The starting nanobody sat against a DUF4258 domain-containing protein from Methanomicrobia, with its CDR3 running along a target strand and its CDR1 lying across a helix and the loop beyond it. All structures and changes in binding described here were predicted, not measured.

Target: MDYDKIKKLTKEKKILITDHAWEAIDKREISTKEVISVILNGEIIEEYKEDKPCPSSLILGFVGSRSIHVLVALCKEHIRIITTYEPDAAKWVDYRFRKKEGK

Starting design: QVQLVESGGGLVQPGGSLRLSCAASGFSFSRSAMTWVRQAPGKGPEWIATIIGDDDTYYADSTKGRFTISRDNAKNTLYLQMTSLKPEDTALYYCARPKYLRPGSLEYSYRGPGTQVTVSS

The predicted pose of the binder on its target:
């Protein structure tokens, strides 16, 4: 996934927010401005190259003391914000690595 | 339920001023980007202004310098201050929560019913 292209499109505001992402913003107290900050300043921790309509990446970033994940699809001329949330320590190690179920 | 309700429209003479309000409920207004759009009789919709966060604002060329978008997050209210109004500004004005943040986009997840502005001698 070309993170430089994701950042460029983000700075140009070529950002589509899906209905699911708006619901996440509403429910999880994560603002549009915070989502943009995580994309610009974070790191890609997982990639989903087979995602449709466009390949996606999970980005980890921090706003103040909050750890935030943003799932971003990279399309040809824009990005799509698929969802956002604070990673659950029961499911994630160091906010970055998925815990295996049943351990 | 998401609700957007515009007010402040009316009849005004050329050169006059109006302030439109958009009362928002049912979503996290302070965390959302917001847009004003207008539609004149017999024409397609025209993007007017977008605000992202508190002060990151964008304006259509047709109204730039005359119209100002702002918001009051404590009151969950979006504003459009209009000055130097012209007959060609006559339209139904509505607020919307955008889907695509690029300035100029007419893609939105929800819009209000609008408030009519009529500029006439």
């Amino acid at each position: 996934m070309d993170y430089d292209k994701i950042k460029k499109l983000t700075k140009e505001k070529k950002i589509l927010i899906t209905d699911h992402a708006w619901e996440a913003i509403d429910k999880r107290e994560i603002s549009t401005k915070e989502v943009i900050s995580v994309i610009l300043n974070g790191e890609i921790i997982e990639e989903y190259k087979e995602d449709k309509p466009c390949p996606s990446s999970l980005i980890l970033g921090f706003v103040g003391s909050r750890s935030i994940h943003v799932l971003v699809a990279l399309c040809k001329e824009h990005i799509r914000i698929i969802t956002t949330y604070e990673p659950d320590a029961a499911k994630w190690v160091d906010y970055r690595f998925r815990k295996k179920e049943g351990k | 339920q998401v609700q957007l309700v515009e007010s402040g429209g009316g009849l005004v003479q050329p050169g006059g001023s109006l302030r439109l309000s958009c009362a928002a409920s049912g979503f996290s207004f302070s965390r959302s980007a917001m847009t004003w759009v207008r539609q004149a009789p017999g024409k397609g919709p025209e993007w007017i202004a977008t605000i992202i966060g508190d002060d990151d604002t964008y304006y259509a060329d047709s109204t730039k310098g005359r119209f100002t978008i702002s918001r009051d997050n404590a009151k969950n209210t979006l504003y459009l201050q209009m000055t130097s109004l012209k007959p060609e500004d006559t339209a139904l004005y509505y607020c919307a929560r955008p889907k695509y943040l690029r300035p100029g986009s007419l893609e939105y997840s929800y819009r209000g019913p609008g408030t009519q502005v009529t500029v006439s001698s």

With each chain numbered sequentially, binder Lys99, Leu101 and Arg102 paired backbone to backbone with target Ile17, Ile15 and Lys13. Binder Arg97 rested on target Trp22 and formed a salt bridge with target Asp26, while binder Arg31 stretched along target residues 29 to 32.

## Tyrosine 100 to arginine

The first mutant, tyrosine 100 to arginine in CDR3, came out far behind the starting design in the prediction. The tyrosine had nestled against target Lys14, Ile15, Leu16 and His78, whereas the mutant could not be placed reliably. A flexible, charged side chain probably suited this partly nonpolar patch poorly.

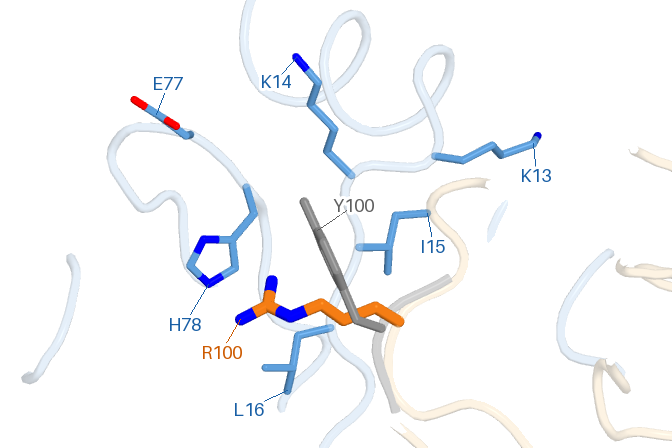
Tyrosine 100 (gray) to arginine (orange), with target residues including Lys14, Leu16 and His78 in blue. The close-ups each come from a single predicted structure, whose polar contacts are dashed; the text counts only contacts that most of the models share.

## Serine 28 to threonine

Swapping serine 28 to threonine in CDR1 had a negative predicted effect. The residue's backbone still hydrogen-bonded to target Asp26, and binder Arg31 gained a contact with target Ile25, so the contacts did not explain the setback.

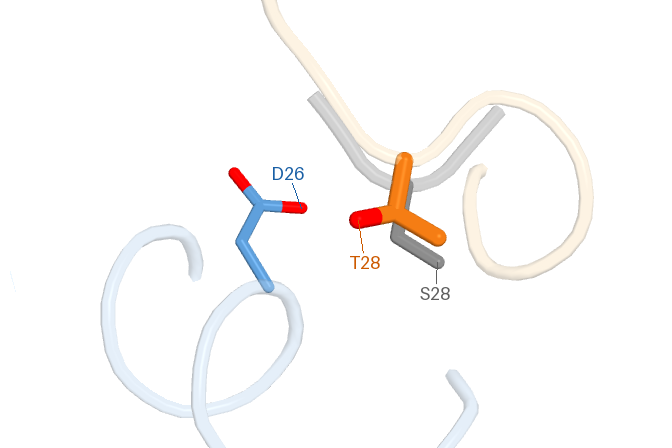
Serine 28 to threonine, beside target Asp26.

## Arginine 102 to tryptophan

Arginine 102 to tryptophan in CDR3 came out ahead in the prediction and became the current lead. Arginine had pressed against target Lys14, bringing two positive charges together. Tryptophan kept that packing and the backbone bond to target Lys13, and also reached target Ile15 and His78. Relief of repulsion and the broad ring plausibly both helped.

Elsewhere, binder Arg31 gained hydrogen bonds to the backbone of target Ile25 and Asp26, while binder Tyr100 gave up some packing and binder Pro98 lost its hydrogen bond to target Trp22.

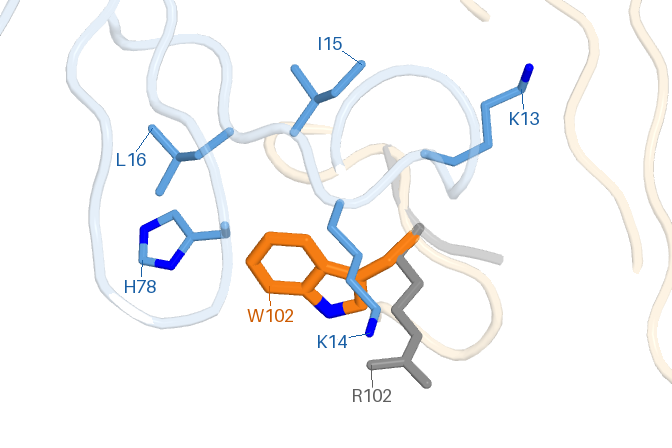
Arginine 102 to tryptophan, near target Lys14, Ile15 and His78.

## Tyrosine 100 to tryptophan

With Trp102 carried forward, the predicted effect of tyrosine 100 to tryptophan was strongly negative. Tyrosine had leaned on target Leu16; the larger ring added target Ile15 and His78, but binder Trp102 lost its hold on Ile15. The two tryptophans may have competed for one surface.

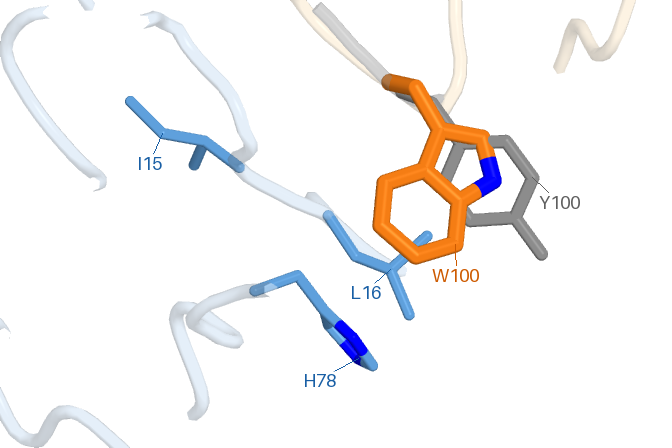
Tyrosine 100 to tryptophan, with target Ile15, Leu16 and His78.

## Glycine 53 to tyrosine

In CDR2, glycine 53 to tyrosine fell far behind the current lead in the prediction. Glycine had only grazed target Lys33, and with tyrosine no dependable binding arrangement emerged. There may have been too little room for a ring.

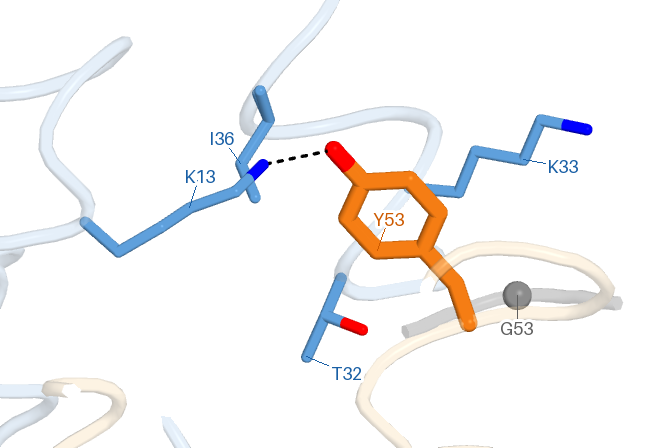
Glycine 53 to tyrosine, near target Lys13, Lys33 and Ile36.

## Glycine 53 to glutamine

Glycine 53 to glutamine also had a large negative predicted effect. Glutamine lay against target Lys33, but binder Arg31 lost its bonds to target Ile25 and Asp26 and its contact with target Ile30. Together, the two mutants suggested that this position needed glycine's small size or backbone freedom.

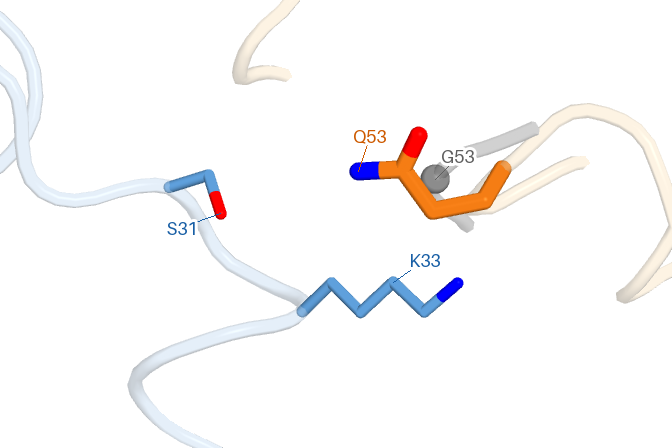
Glycine 53 to glutamine, with target Ser31 and Lys33.

## Arginine 31 to glycine

Changing arginine 31 to glycine in CDR1 put the mutant far behind in the prediction. Arginine had covered target Glu29, Ile30 and Ser31 and hydrogen-bonded to the backbone of target Ile25 and Asp26. Without that side chain the nanobody's placement was uncertain, consistent with the loss of an anchor.

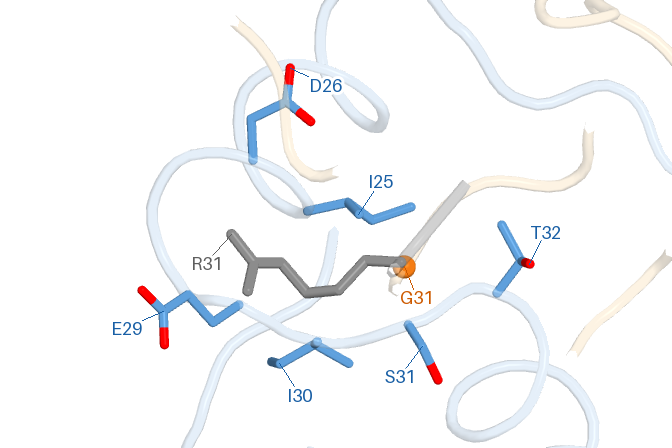
Arginine 31 to glycine, along target Glu29, Ile30 and Ser31.

## Arginine 31 to asparagine

For arginine 31 to asparagine, the predicted effect was again strongly negative. Asparagine preserved the loop packing and the bonds to target Thr32, but not those to target Ile25 and Asp26. It probably lacked the reach and charge that let arginine engage backbone carbonyls at the end of a helix.

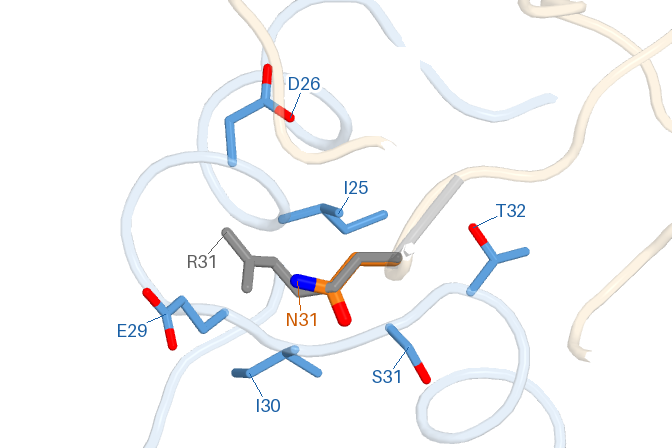
Arginine 31 to asparagine, with target Ile25, Asp26 and Thr32.

## Serine 28 to histidine

The serine 28 to histidine mutant came out far behind in the prediction. In the current lead, serine had hydrogen-bonded to the backbone of target Asp26. Histidine still touched that residue but bonded through its own backbone instead, and binder Arg31 lost its bond to target Ile25. The small hydroxyl group seemed to fit this helix end better than a ring.

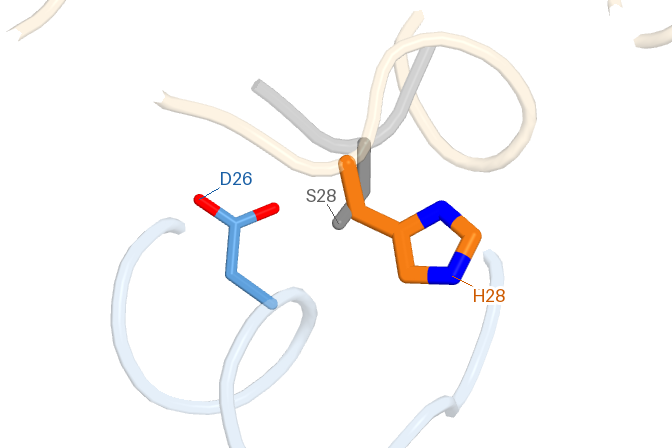
Serine 28 to histidine, next to target Asp26.

## Tryptophan 102 to glutamine

Tryptophan 102 to glutamine was negative in its predicted effect. Glutamine retained the contacts with target Lys13 and Lys14 but ceded target Ile15 and His78 to binder Tyr100, and binder Arg31 lost its bonds to target Ile25 and Asp26. Since glutamine is also neutral, tryptophan apparently offered more than the removal of a charge.

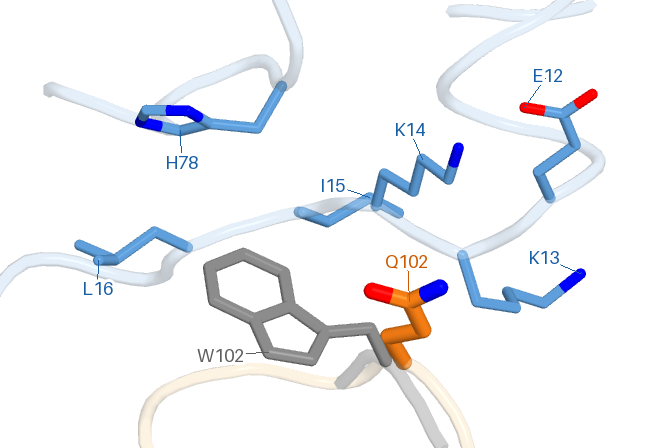
Tryptophan 102 to glutamine, near target Lys14, Ile15 and His78.

## Arginine 97 to tryptophan

The CDR3 swap of arginine 97 to tryptophan came out behind in the prediction. Both side chains rested on target Trp22, but only arginine could form the salt bridge with target Asp26. Aromatic contact did not appear to compensate.

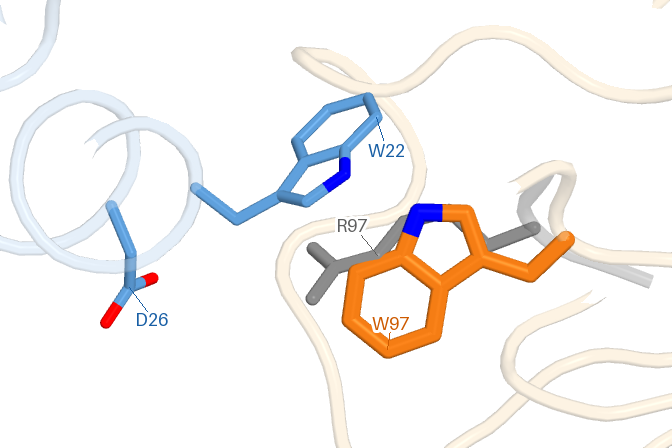
Arginine 97 to tryptophan, with target Trp22 and Asp26.

## Serine 28 to threonine, revisited

Serine 28 to threonine, now alongside binder Trp102, had a large negative predicted effect. Where serine had hydrogen-bonded to target Asp26, threonine scarcely met it. Binder Arg31 also lost its bond there, and binder Ile52 parted from target Lys33 and Ile36. The added methyl group may have shifted how the nanobody sat.

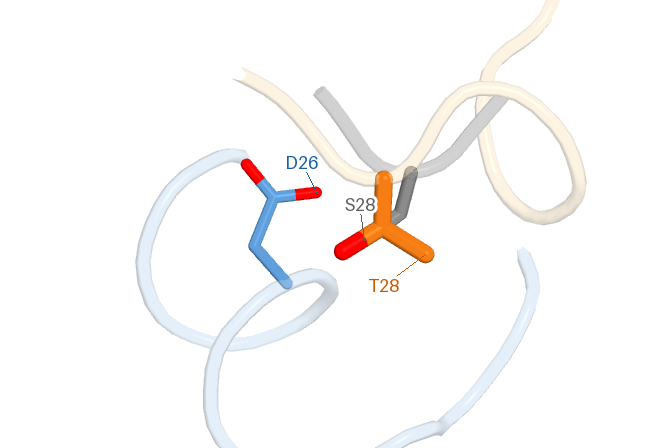
Serine 28 to threonine, shown with target Asp26.

## Proline 98 to glutamine

Proline 98 to glutamine in CDR3 left the mutant far behind in the prediction. Proline had only brushed target Trp22, yet without it no convincing complex was modelled. Its rigid ring may have held the loop in shape for strand pairing.

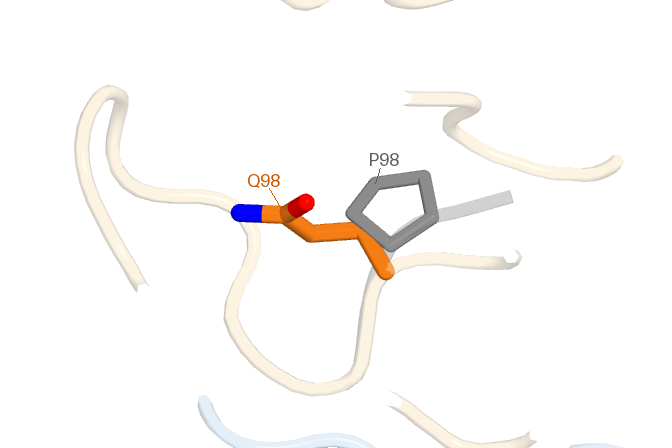
Proline 98 to glutamine, with no target residue close enough to draw.

## Aspartate 55 to glycine

The predicted effect of aspartate 55 to glycine in CDR2 was strongly negative. Aspartate had formed a salt bridge with target Lys33, whereas glycine made no lasting contact. Binder Ser32 also left target Trp22 and binder Arg31 changed bonding partners, suggesting that the charge pair helped position the wider interface.

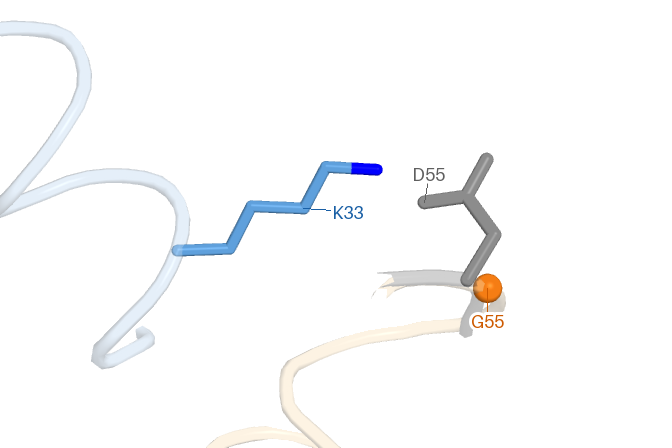
Aspartate 55 to glycine, beside target Lys33.

## Serine 105 to glycine

Serine 105 to glycine in CDR3 came out far ahead in the prediction and joined Trp102 in the current lead. Neither serine nor glycine touched the target consistently. However, the backbone of binder Pro98 regained its hydrogen bond to target Trp22, and binder Trp102 reached target Leu16. Glycine's flexibility may have let the loop settle more closely.

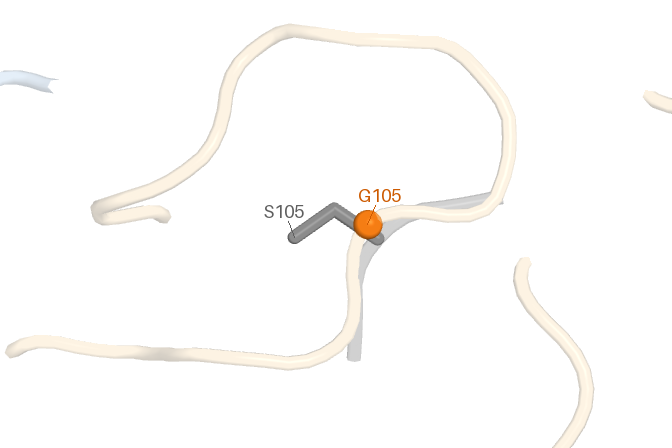
Serine 105 to glycine, with no target residue near enough to show.

## Arginine 97 to methionine

Against this lead, arginine 97 to methionine had a negative predicted effect. Methionine stayed against target Trp22, but the salt bridge to target Asp26 disappeared, as did the hydrogen bond from binder Pro98. As with tryptophan here, the missing charge was the likely cause.

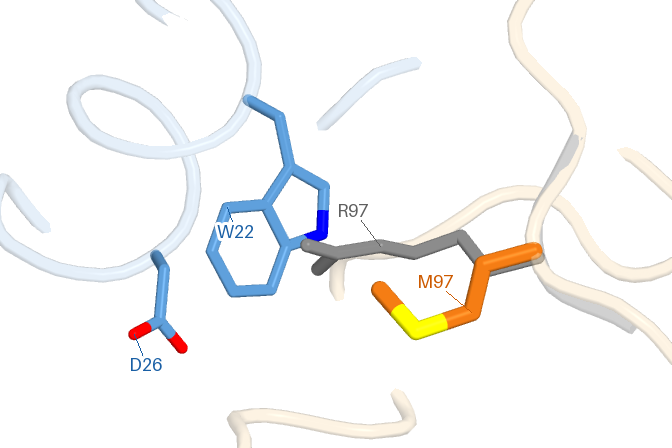
Arginine 97 to methionine, near target Trp22 and Asp26.

## Serine 109 to threonine

The CDR3 mutant serine 109 to threonine came out behind in the prediction. Either residue contacted target Trp22, but binder Ser28 lost a bond to target Asp26 and binder Trp102 withdrew from target Leu16. The cost therefore seemed indirect.

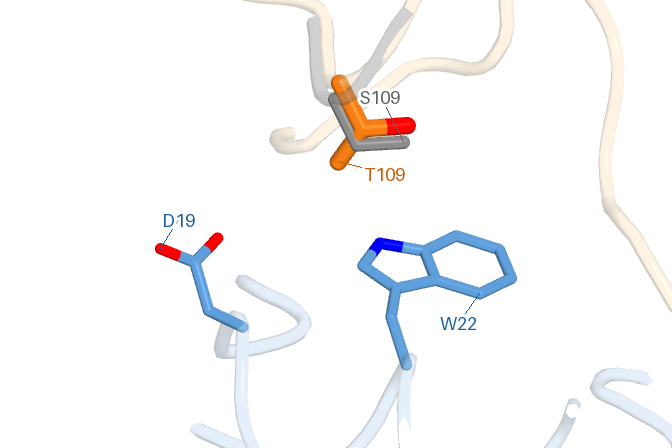
Serine 109 to threonine, with target Asp19 and Trp22.

## What the predictions favored

The best design combined arginine 102 to tryptophan with serine 105 to glycine. It came out far ahead of the start in the prediction, with a confidently modelled interface.

Final design: QVQLVESGGGLVQPGGSLRLSCAASGFSFSRSAMTWVRQAPGKGPEWIATIIGDDDTYYADSTKGRFTISRDNAKNTLYLQMTSLKPEDTALYYCARPKYLWPGGLEYSYRGPGTQVTVSS

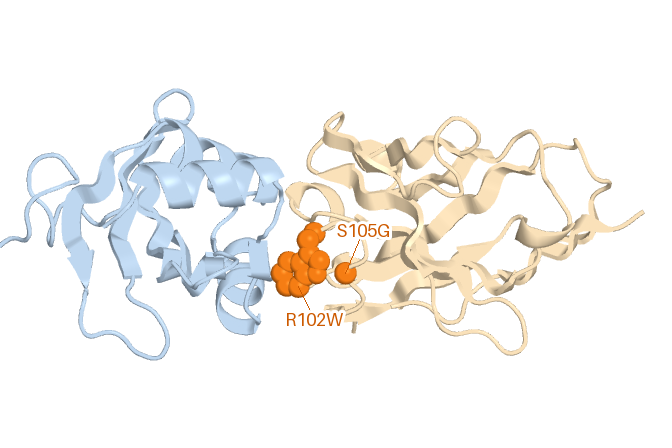
The final complex, with the target pale blue, the binder pale orange and the swapped residues as orange spheres.

The predictions favored a binder whose CDR3 paired with the target strand and covered it with Tyr100, Leu101 and a large, neutral aromatic at 102. They also favored complementary charges, with binder Arg97 facing target Asp26 and binder Asp55 facing target Lys33, and a long arginine at binder position 31 to reach the helix end. Around these contacts, the binder did best with glycines at 53 and 105, proline at 98 and serines at 28 and 109.

The changes to avoid, by these predictions, were positive charge near target Lys14, a second tryptophan at binder position 100, extra bulk at the small positions, and the loss of either tested salt bridge.